The binder covers a surface of a DUF1877 family protein from Thiotrichales where a helix bearing aromatic side chains lies among loops rich in acidic residues. It is a nanobody (VHH) of 118 residues, numbered sequentially along the chain and not by an antibody scheme. None of these designs has been made or assayed: structures and binding outcomes alike are computed.

Target sequence: MSLGGDFYALSDQQLEDLLDGALGLAFLYNELDERPRECYSGAEQAWYELTQILGSAMSDYSEQTDAIPEMSQYTWANDVPRLAAELAQMDEADIESRYNSDEMETDLATLKGYIQAVVSFYQRAAQKGDAVLFRVT

Starting binder sequence: QVQLQESGGGLVQPGGSLRLSCIASGRTSRIFVMGWFRQVPGKERTFVSGILWYNGNAYYVNSVKGRFTISRDRAKNTVYLQMNSLKPEDTAVYYCAARDYRTGATYWGQGTQVTVSS

Folding the sequences together gives this model.
């Protein structure tokens, strides 16, 4: 049994439909013909450590919701470019300063790889005009 | 493994206050959320309040909003529940819970009795 965090790139309309219940979790599970443009779930069990290093950028540009279980937060397409730019400005010194070897079990080199994947994910979402949803699974 | 120990329960009159504490020990770096559930005999445990460990964001069931306040002290691995304006309906065994971010497992304390009666 494991817990994870997933990032989804999707249209504002799809996000709106998830928030109001017109689309269900089957959409996120790729069980429908209609699907998110992209999903990243590569951080696996390190999702929490990843979110701590991403830091205030996530909360500053994201809204939280109970409408999409669990602990979901999202960024509308119009705001994704600013979030992507802020994440891209995080350099190795920033990452190292946020890494807590006393509390984090995933090694720094591995976390850096996950961070690069997420930063790239947000950059692609910005380029495509997508919103982004993050949810704990 | 995470061990949880509650304290602070007791008997109080309606309108009174109690402060519950829960100290976590063991593999506490795994904890991403701590909180409180309560149970009345013959019923299932129900959510009362939770707090995200890293940023302090708090959540409450509607029936306790405005009366209960959850907080945490990361240095002491302790979560607190300040319970004000207590009602007879708040009478229950209160359980501390913590959730592991890697496995999703929930760890439980032994419970502390809260009794609100005139």
């Amino acid at each position: 049994m494991s817990l994870g965090g997933d990032f989804y790139a999707l249209s504002d309309q799809q996000l709106e439909d998830l928030l109001d219940g017109a689309l269900g979790l089957a959409f996120l599970y790729n069980e429908l013909d209609e699907r998110p443009r992209e999903c990243y779930s590569g951080a696996e069990q390190a999702w929490y450590e990843l979110t701590q290093i991403l830091g205030s950028a996530m909360s500053d540009y994201s809204e939280q919701t109970d409408a999409i279980p669990e602990m979901s937060q999202y960024t509308w397409a119009n705001d994704v470019p600013r979030l992507a730019a802020e994440l891209a400005q995080m350099d190795e010194a920033d990452i190292e300063s946020r890494y807590n070897s006393d509390e984090m079990e995933t090694d720094l080199a591995t976390l850096k790889g996950y961070i690069q994947a997420v930063v790239s994910f947000y950059q692609r979402a910005a380029q495509k005009g997508d919103a982004v949803l993050f949810r704990v699974t | 493994q995470v061990q949880l120990q509650e304290s602070g329960g007791g008997l109080v009159q309606p309108g009174g206050s109690l402060r519950l504490s829960c100290i976590a020990s063991g593999r506490t770096s795994r904890i991403f959320v701590m909180g409180w559930f309560r149970q009345v005999p013959g019923k299932e445990r129900t959510f009362v309040s939770g707090i995200l460990w890293y940023n302090g964001n708090a959540y409450y069931v509607n029936s306790v909003k405005g009366r209960f306040t959850i907080s945490r002290d990361r240095a002491k691995n302790t979560v607190y529940l300040q319970m004000n304006s207590l009602k007879p309906e708040d009478t229950a065994v209160y359980y501390c819970a913590a959730r592991d971010y890697r496995t999703g497992a929930t760890y439980w304390g032994q419970g502390t009795q809260v009794t609100v009666s005139s």

In the starting model, binder F32 and Y101 meet the target's helical W47 and Y48, while binder arginines pair with nearby target glutamates. Each step is compared with the baseline, the best design up to that point.

## Step 1: R27W and W53Y

When R27W and W53Y go into the binder, predicted affinity falls. In the baseline, R27 in CDR1 forms a salt bridge with target E105, and W53 in CDR2 only grazes target Y48. The variant cannot be placed reliably on the target. Losing the charge pair may matter, but the two changes cannot be judged separately, and both are dropped.

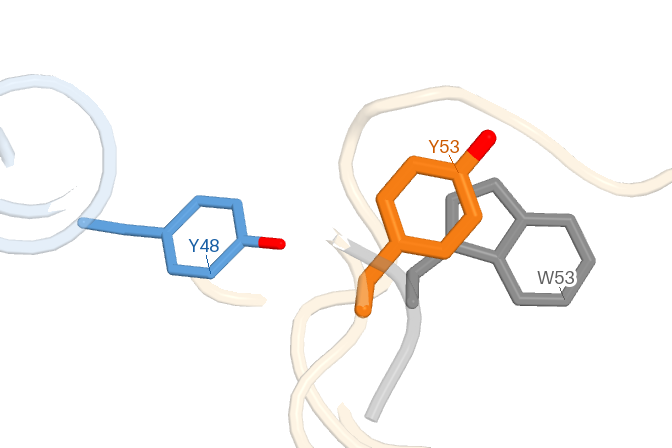
Binder W53Y beside target Y48, with the old side chain in gray, the new one in orange and the target in blue. In every panel, a dashed line is a polar contact in that particular model; the text goes by what most predictions agree on, which may be fewer bonds.

## Step 2: R30K

The R30K variant is predicted to bind less strongly than the baseline. R30 in CDR1 lies against target E105 and forms a salt bridge with it. Lysine keeps the charge but yields no dependable model of the complex. This suggests that arginine's flat guanidinium group, with its wider choice of hydrogen bonds, supplies more than charge alone. R30 stays.

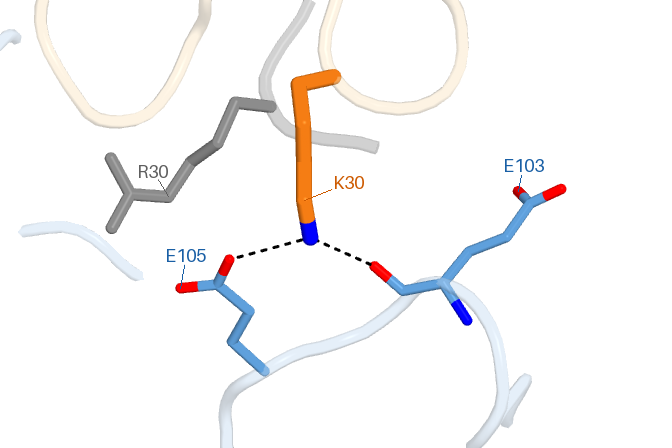
Binder R30K with target E103 and E105.

## Step 3: T103D

Carrying T103D, the binder is essentially unchanged in predicted binding. T103 in CDR3 brushes target M1, S2 and L3, and aspartate remains in similarly light contact with M1 and L3. Elsewhere, binder Y59 comes to rest against target Q64, without evident net benefit. The position appears peripheral, and the change is not kept.

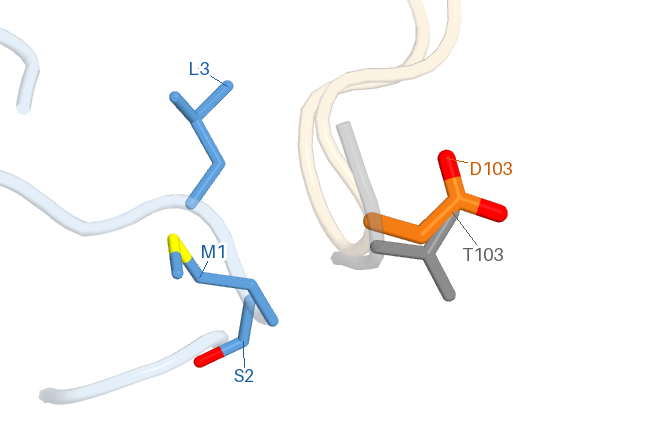
Binder T103D near target M1, S2 and L3.

## Step 4: F32N and Y101F

Following F32N and Y101F, the binder is expected to bind more weakly. F32 in CDR1 sits among target L3, W47, Y48 and M71. Y101 in CDR3 lies along target W47, Y48 and E49, with a backbone hydrogen bond to W47 and a further hydrogen bond to E49.

Asparagine offers a small polar group to a hydrophobic patch, and phenylalanine lacks tyrosine's hydroxyl. Either could be costly, but the variant's placement is too uncertain to tell. Neither is retained.

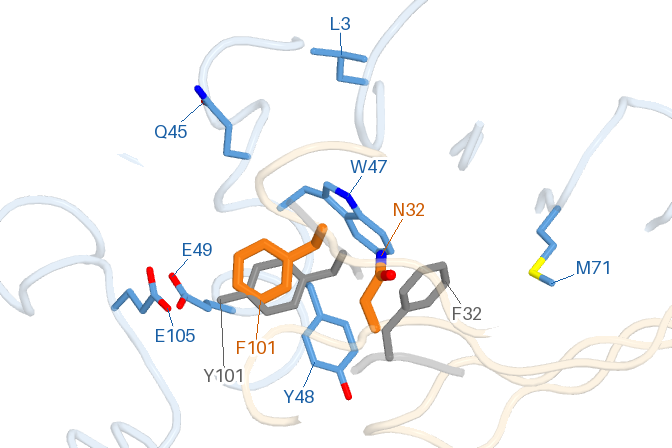
Binder F32N and Y101F among target L3, Q45, W47, Y48, E49, M71 and E105.

## Step 5: F32K

Computationally, the binder carrying F32K compares unfavorably with the baseline. The phenyl ring that contacts target L3, W47, Y48 and M71 gives way to a flexible, charged chain, and no clear binding arrangement emerges. Although the wider surface is acidic, this patch is largely nonpolar and probably offers little to offset burying a charge. The baseline stands.

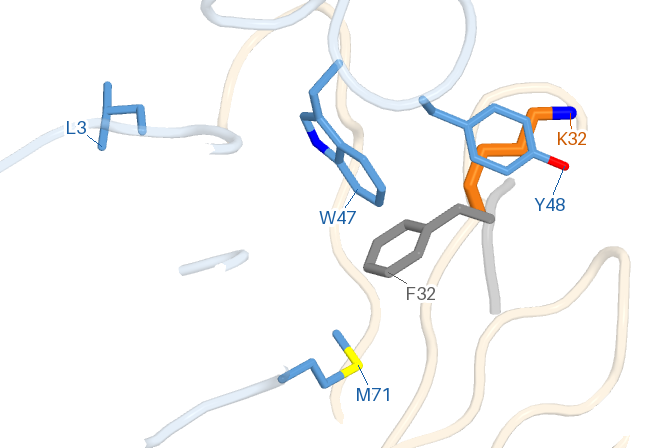
Binder F32K with target L3, W47, Y48 and M71.

## Step 6: R99I

With R99I in the binder, modelled affinity drops. R99 in CDR3 forms a salt bridge with E70 in a target loop. Isoleucine is shorter and uncharged, so the loss of that pairing is a plausible cause, although the variant's own contacts are unresolved. Arginine is kept.

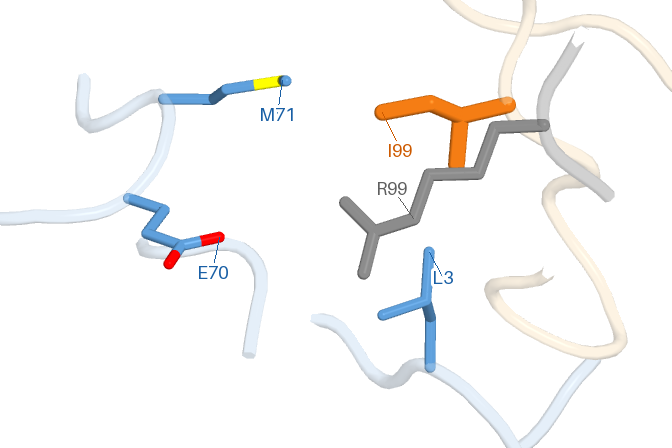
Binder R99I near target L3, E70 and M71.

## Step 7: F32V

The F32V variant appears, in the prediction, to bind less strongly than the baseline. Valine preserves hydrophobic character, yet the model finds no convincing fit. Together with the lysine result, this suggests that spanning target L3, W47, Y48 and M71 takes the size or aromatic face of phenylalanine as well as its nonpolar nature. F32 remains.

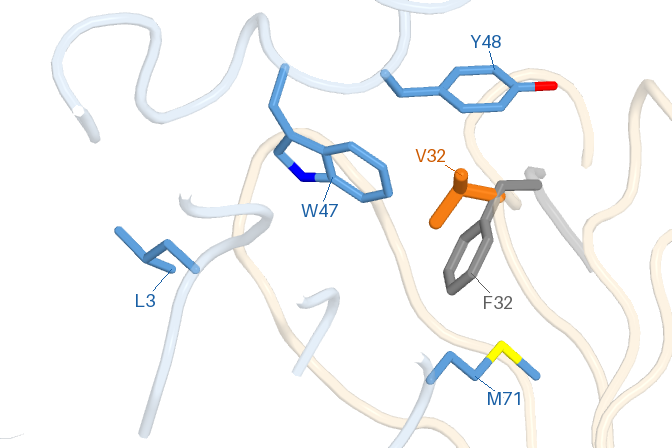
Binder F32V with target L3, W47, Y48 and M71.

## Step 8: R102T

Carrying R102T, the binder is impaired in predicted binding. R102 in CDR3 rests against target Q45 and E105, hydrogen bonds with Q45 and T106, and forms a salt bridge with E49. It also has backbone hydrogen bonds with target L3 and Q45. The variant has no trustworthy placement, but threonine is probably too short to reach across this region. The change is discarded.

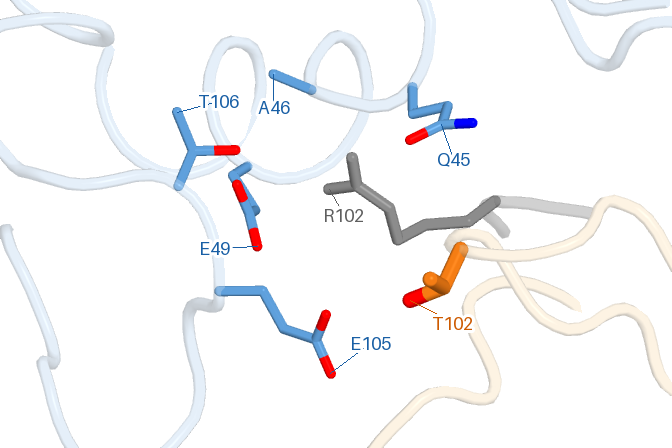
Binder R102T with target Q45, A46, E49, E105 and T106.

## Step 9: R30L and F32K

After R30L and F32K, computed binding is weaker. Leucine cannot reproduce the salt bridge from binder R30 to target E105, and lysine again removes the ring from the target's hydrophobic patch. The new contacts cannot be established. Because F32K is unfavorable alone, this step says little about R30L itself, and neither change is carried forward.

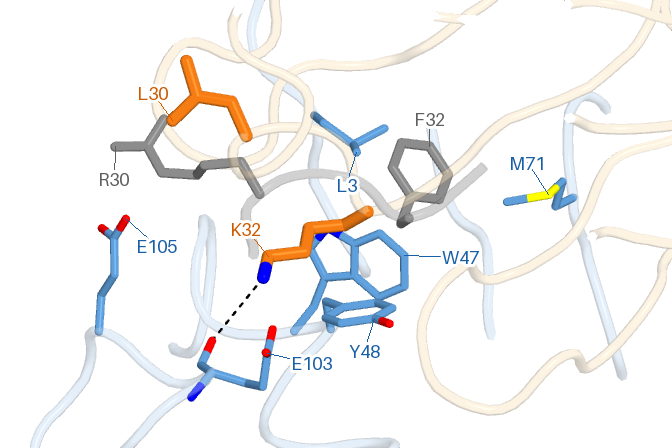
Binder R30L and F32K with target L3, W47, Y48, M71, E103 and E105.

## Step 10: Y101F and R102S

In the calculation, the binder with Y101F and R102S binds less favorably than the baseline. Both original CDR3 residues engage target E49, the tyrosine through a hydrogen bond and the arginine through a salt bridge. The changes remove the tyrosine hydroxyl and the long charged chain together, and the binding geometry becomes uncertain. Serine may fall short as threonine seems to, while the effect of Y101F remains unisolated. The starting design is still the baseline.

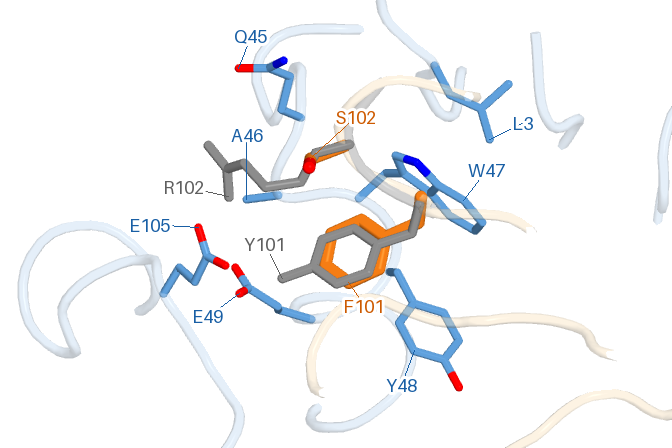
Binder Y101F and R102S, overlaid on the earlier design's pose, with target L3, Q45, A46, W47, Y48, E49 and E105.

## Step 11: S29Y and R102Y

When S29Y and R102Y are introduced, predicted affinity rises. In CDR1, Y29 keeps the serine's contact with target E103 and adds a hydrogen bond to target E105. In CDR3, Y102 still lies against target Q45 and E105 and retains the backbone hydrogen bond to Q45, but gives up the arginine's other hydrogen bonds and its salt bridge with E49. Binder R27 also loses its salt bridge with target E105.

Tyrosine may be large enough to preserve packing at binder position 102 where threonine and serine are not, and the new bond from Y29 may help. The contacts do not fully explain a gain alongside these losses, and neither change can be credited alone. Both enter the baseline.

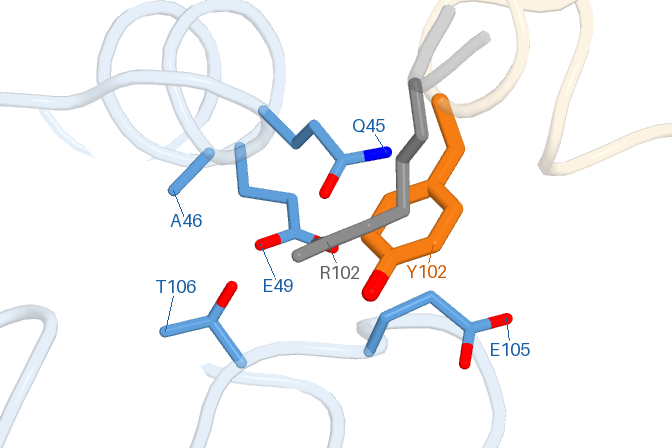
Binder R102Y with target Q45, A46, E49, E105 and T106.

## Step 12: A58F and R99L

The variant with A58F and R99L is predicted to bind far less strongly than the baseline. A58 in CDR2 makes only glancing contact with target Q64, whereas binder R99 now lies against target L3 as well as pairing with E70. No reliable complex is obtained. As with R99I, an aliphatic residue removes the salt bridge, a likely contributor, though the bulk of F58 may add to the penalty. Both changes are rejected.

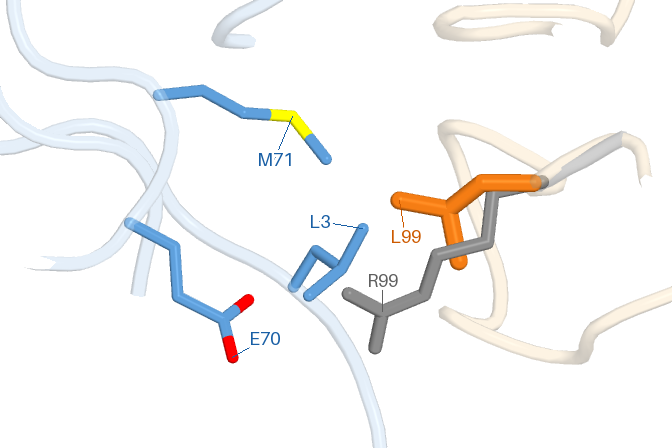
Binder R99L, overlaid on the earlier design's pose, near target L3, E70 and M71.

## Step 13: A58L

Carrying A58L, the binder is about level with the baseline in modelled binding. Alanine scarcely reaches target Q64, and leucine makes no consistent contact with the target at all. The added hydrophobic surface apparently finds no partner, and A58 is retained.

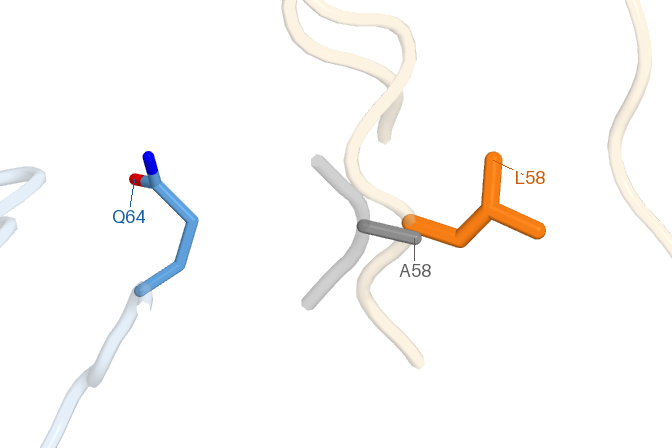
Binder A58L near target Q64.

## Step 14: N57Y

Following N57Y, the binder is expected to bind more strongly. N57 in CDR2 both touches and hydrogen bonds with Q64 in a target loop. Tyrosine loses that bond but stays against Q64. Its broad ring may cover the loop well enough to outweigh a polar interaction for which water can compete. N57Y joins the baseline.

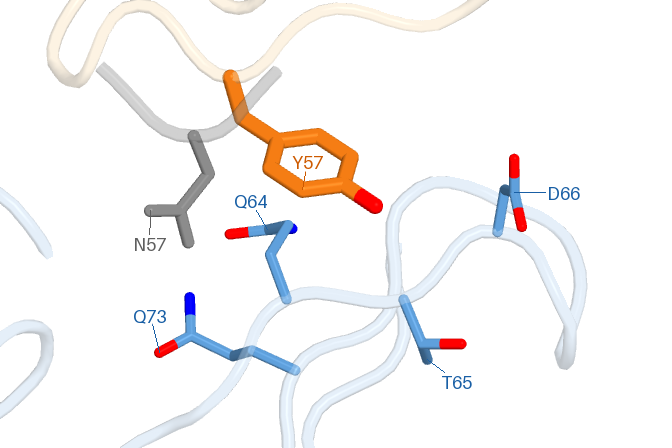
Binder N57Y with target Q64, T65, D66 and Q73.

## Step 15: Y54L

Computationally, the binder carrying Y54L binds more favorably than the baseline. Before the change, Y54 in CDR2 rests on target Y48 and hydrogen bonds with target Q73. Leucine only skims target Y48 and Q52, so the direct contacts do not account for the gain. A smaller side chain might let neighboring CDR2 residues settle more closely, but that is conjecture. The change is kept.

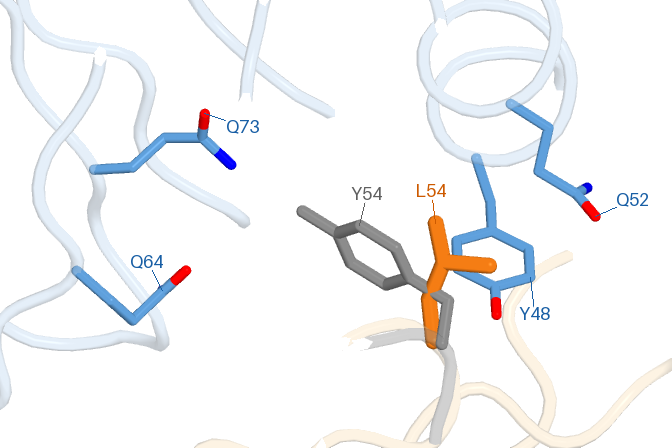
Binder Y54L with target Y48, Q52, Q64 and Q73.

## The resulting design

The best design combines S29Y, Y54L, N57Y and R102Y. Its predicted binding is far better than that of the starting binder, with moderate confidence in the modelled interface.

Final binder sequence: QVQLQESGGGLVQPGGSLRLSCIASGRTYRIFVMGWFRQVPGKERTFVSGILWLNGYAYYVNSVKGRFTISRDRAKNTVYLQMNSLKPEDTAVYYCAARDYYTGATYWGQGTQVTVSS

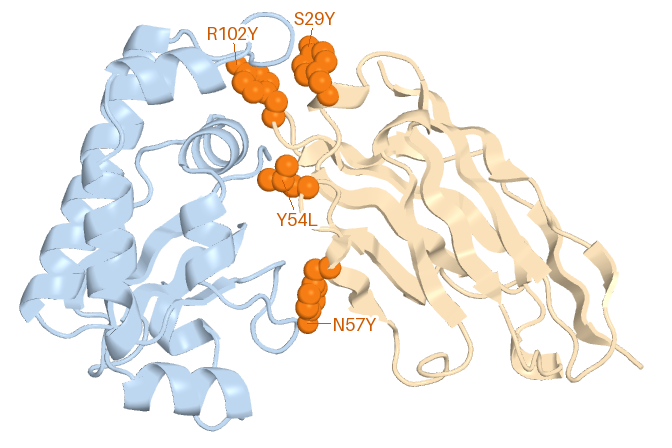
The final complex, with the target in pale blue, the binder in pale orange and the side chains that differ from the start as orange spheres.

## What the target asks of a binder

The predictions favor an aromatic center flanked by arginines. Binder F32 covers target L3, W47, Y48, M71 and V136, and neither valine nor lysine replaces it. Binder Y101 lies along the target helix and hydrogen bonds with E49, although the value of its hydroxyl is never examined alone. Arginine is preferred at binder positions 30 and 99, opposite target E105 and E70, and even lysine falls short at position 30.

Around this center, the models favor tyrosines at binder positions 29 and 102, supported only as a pair, and at position 57, against target Q64 and T65. Binder V33, L52, N55 and Y59 extend the interface over target M71, Q64 and D66, but are not varied. Leucine is preferred to tyrosine at binder position 54, while the single changes at 58 and 103 make little difference.

The predictions argue against shrinking or charging binder F32, exchanging R99 for an aliphatic residue, or placing a short polar side chain at position 102.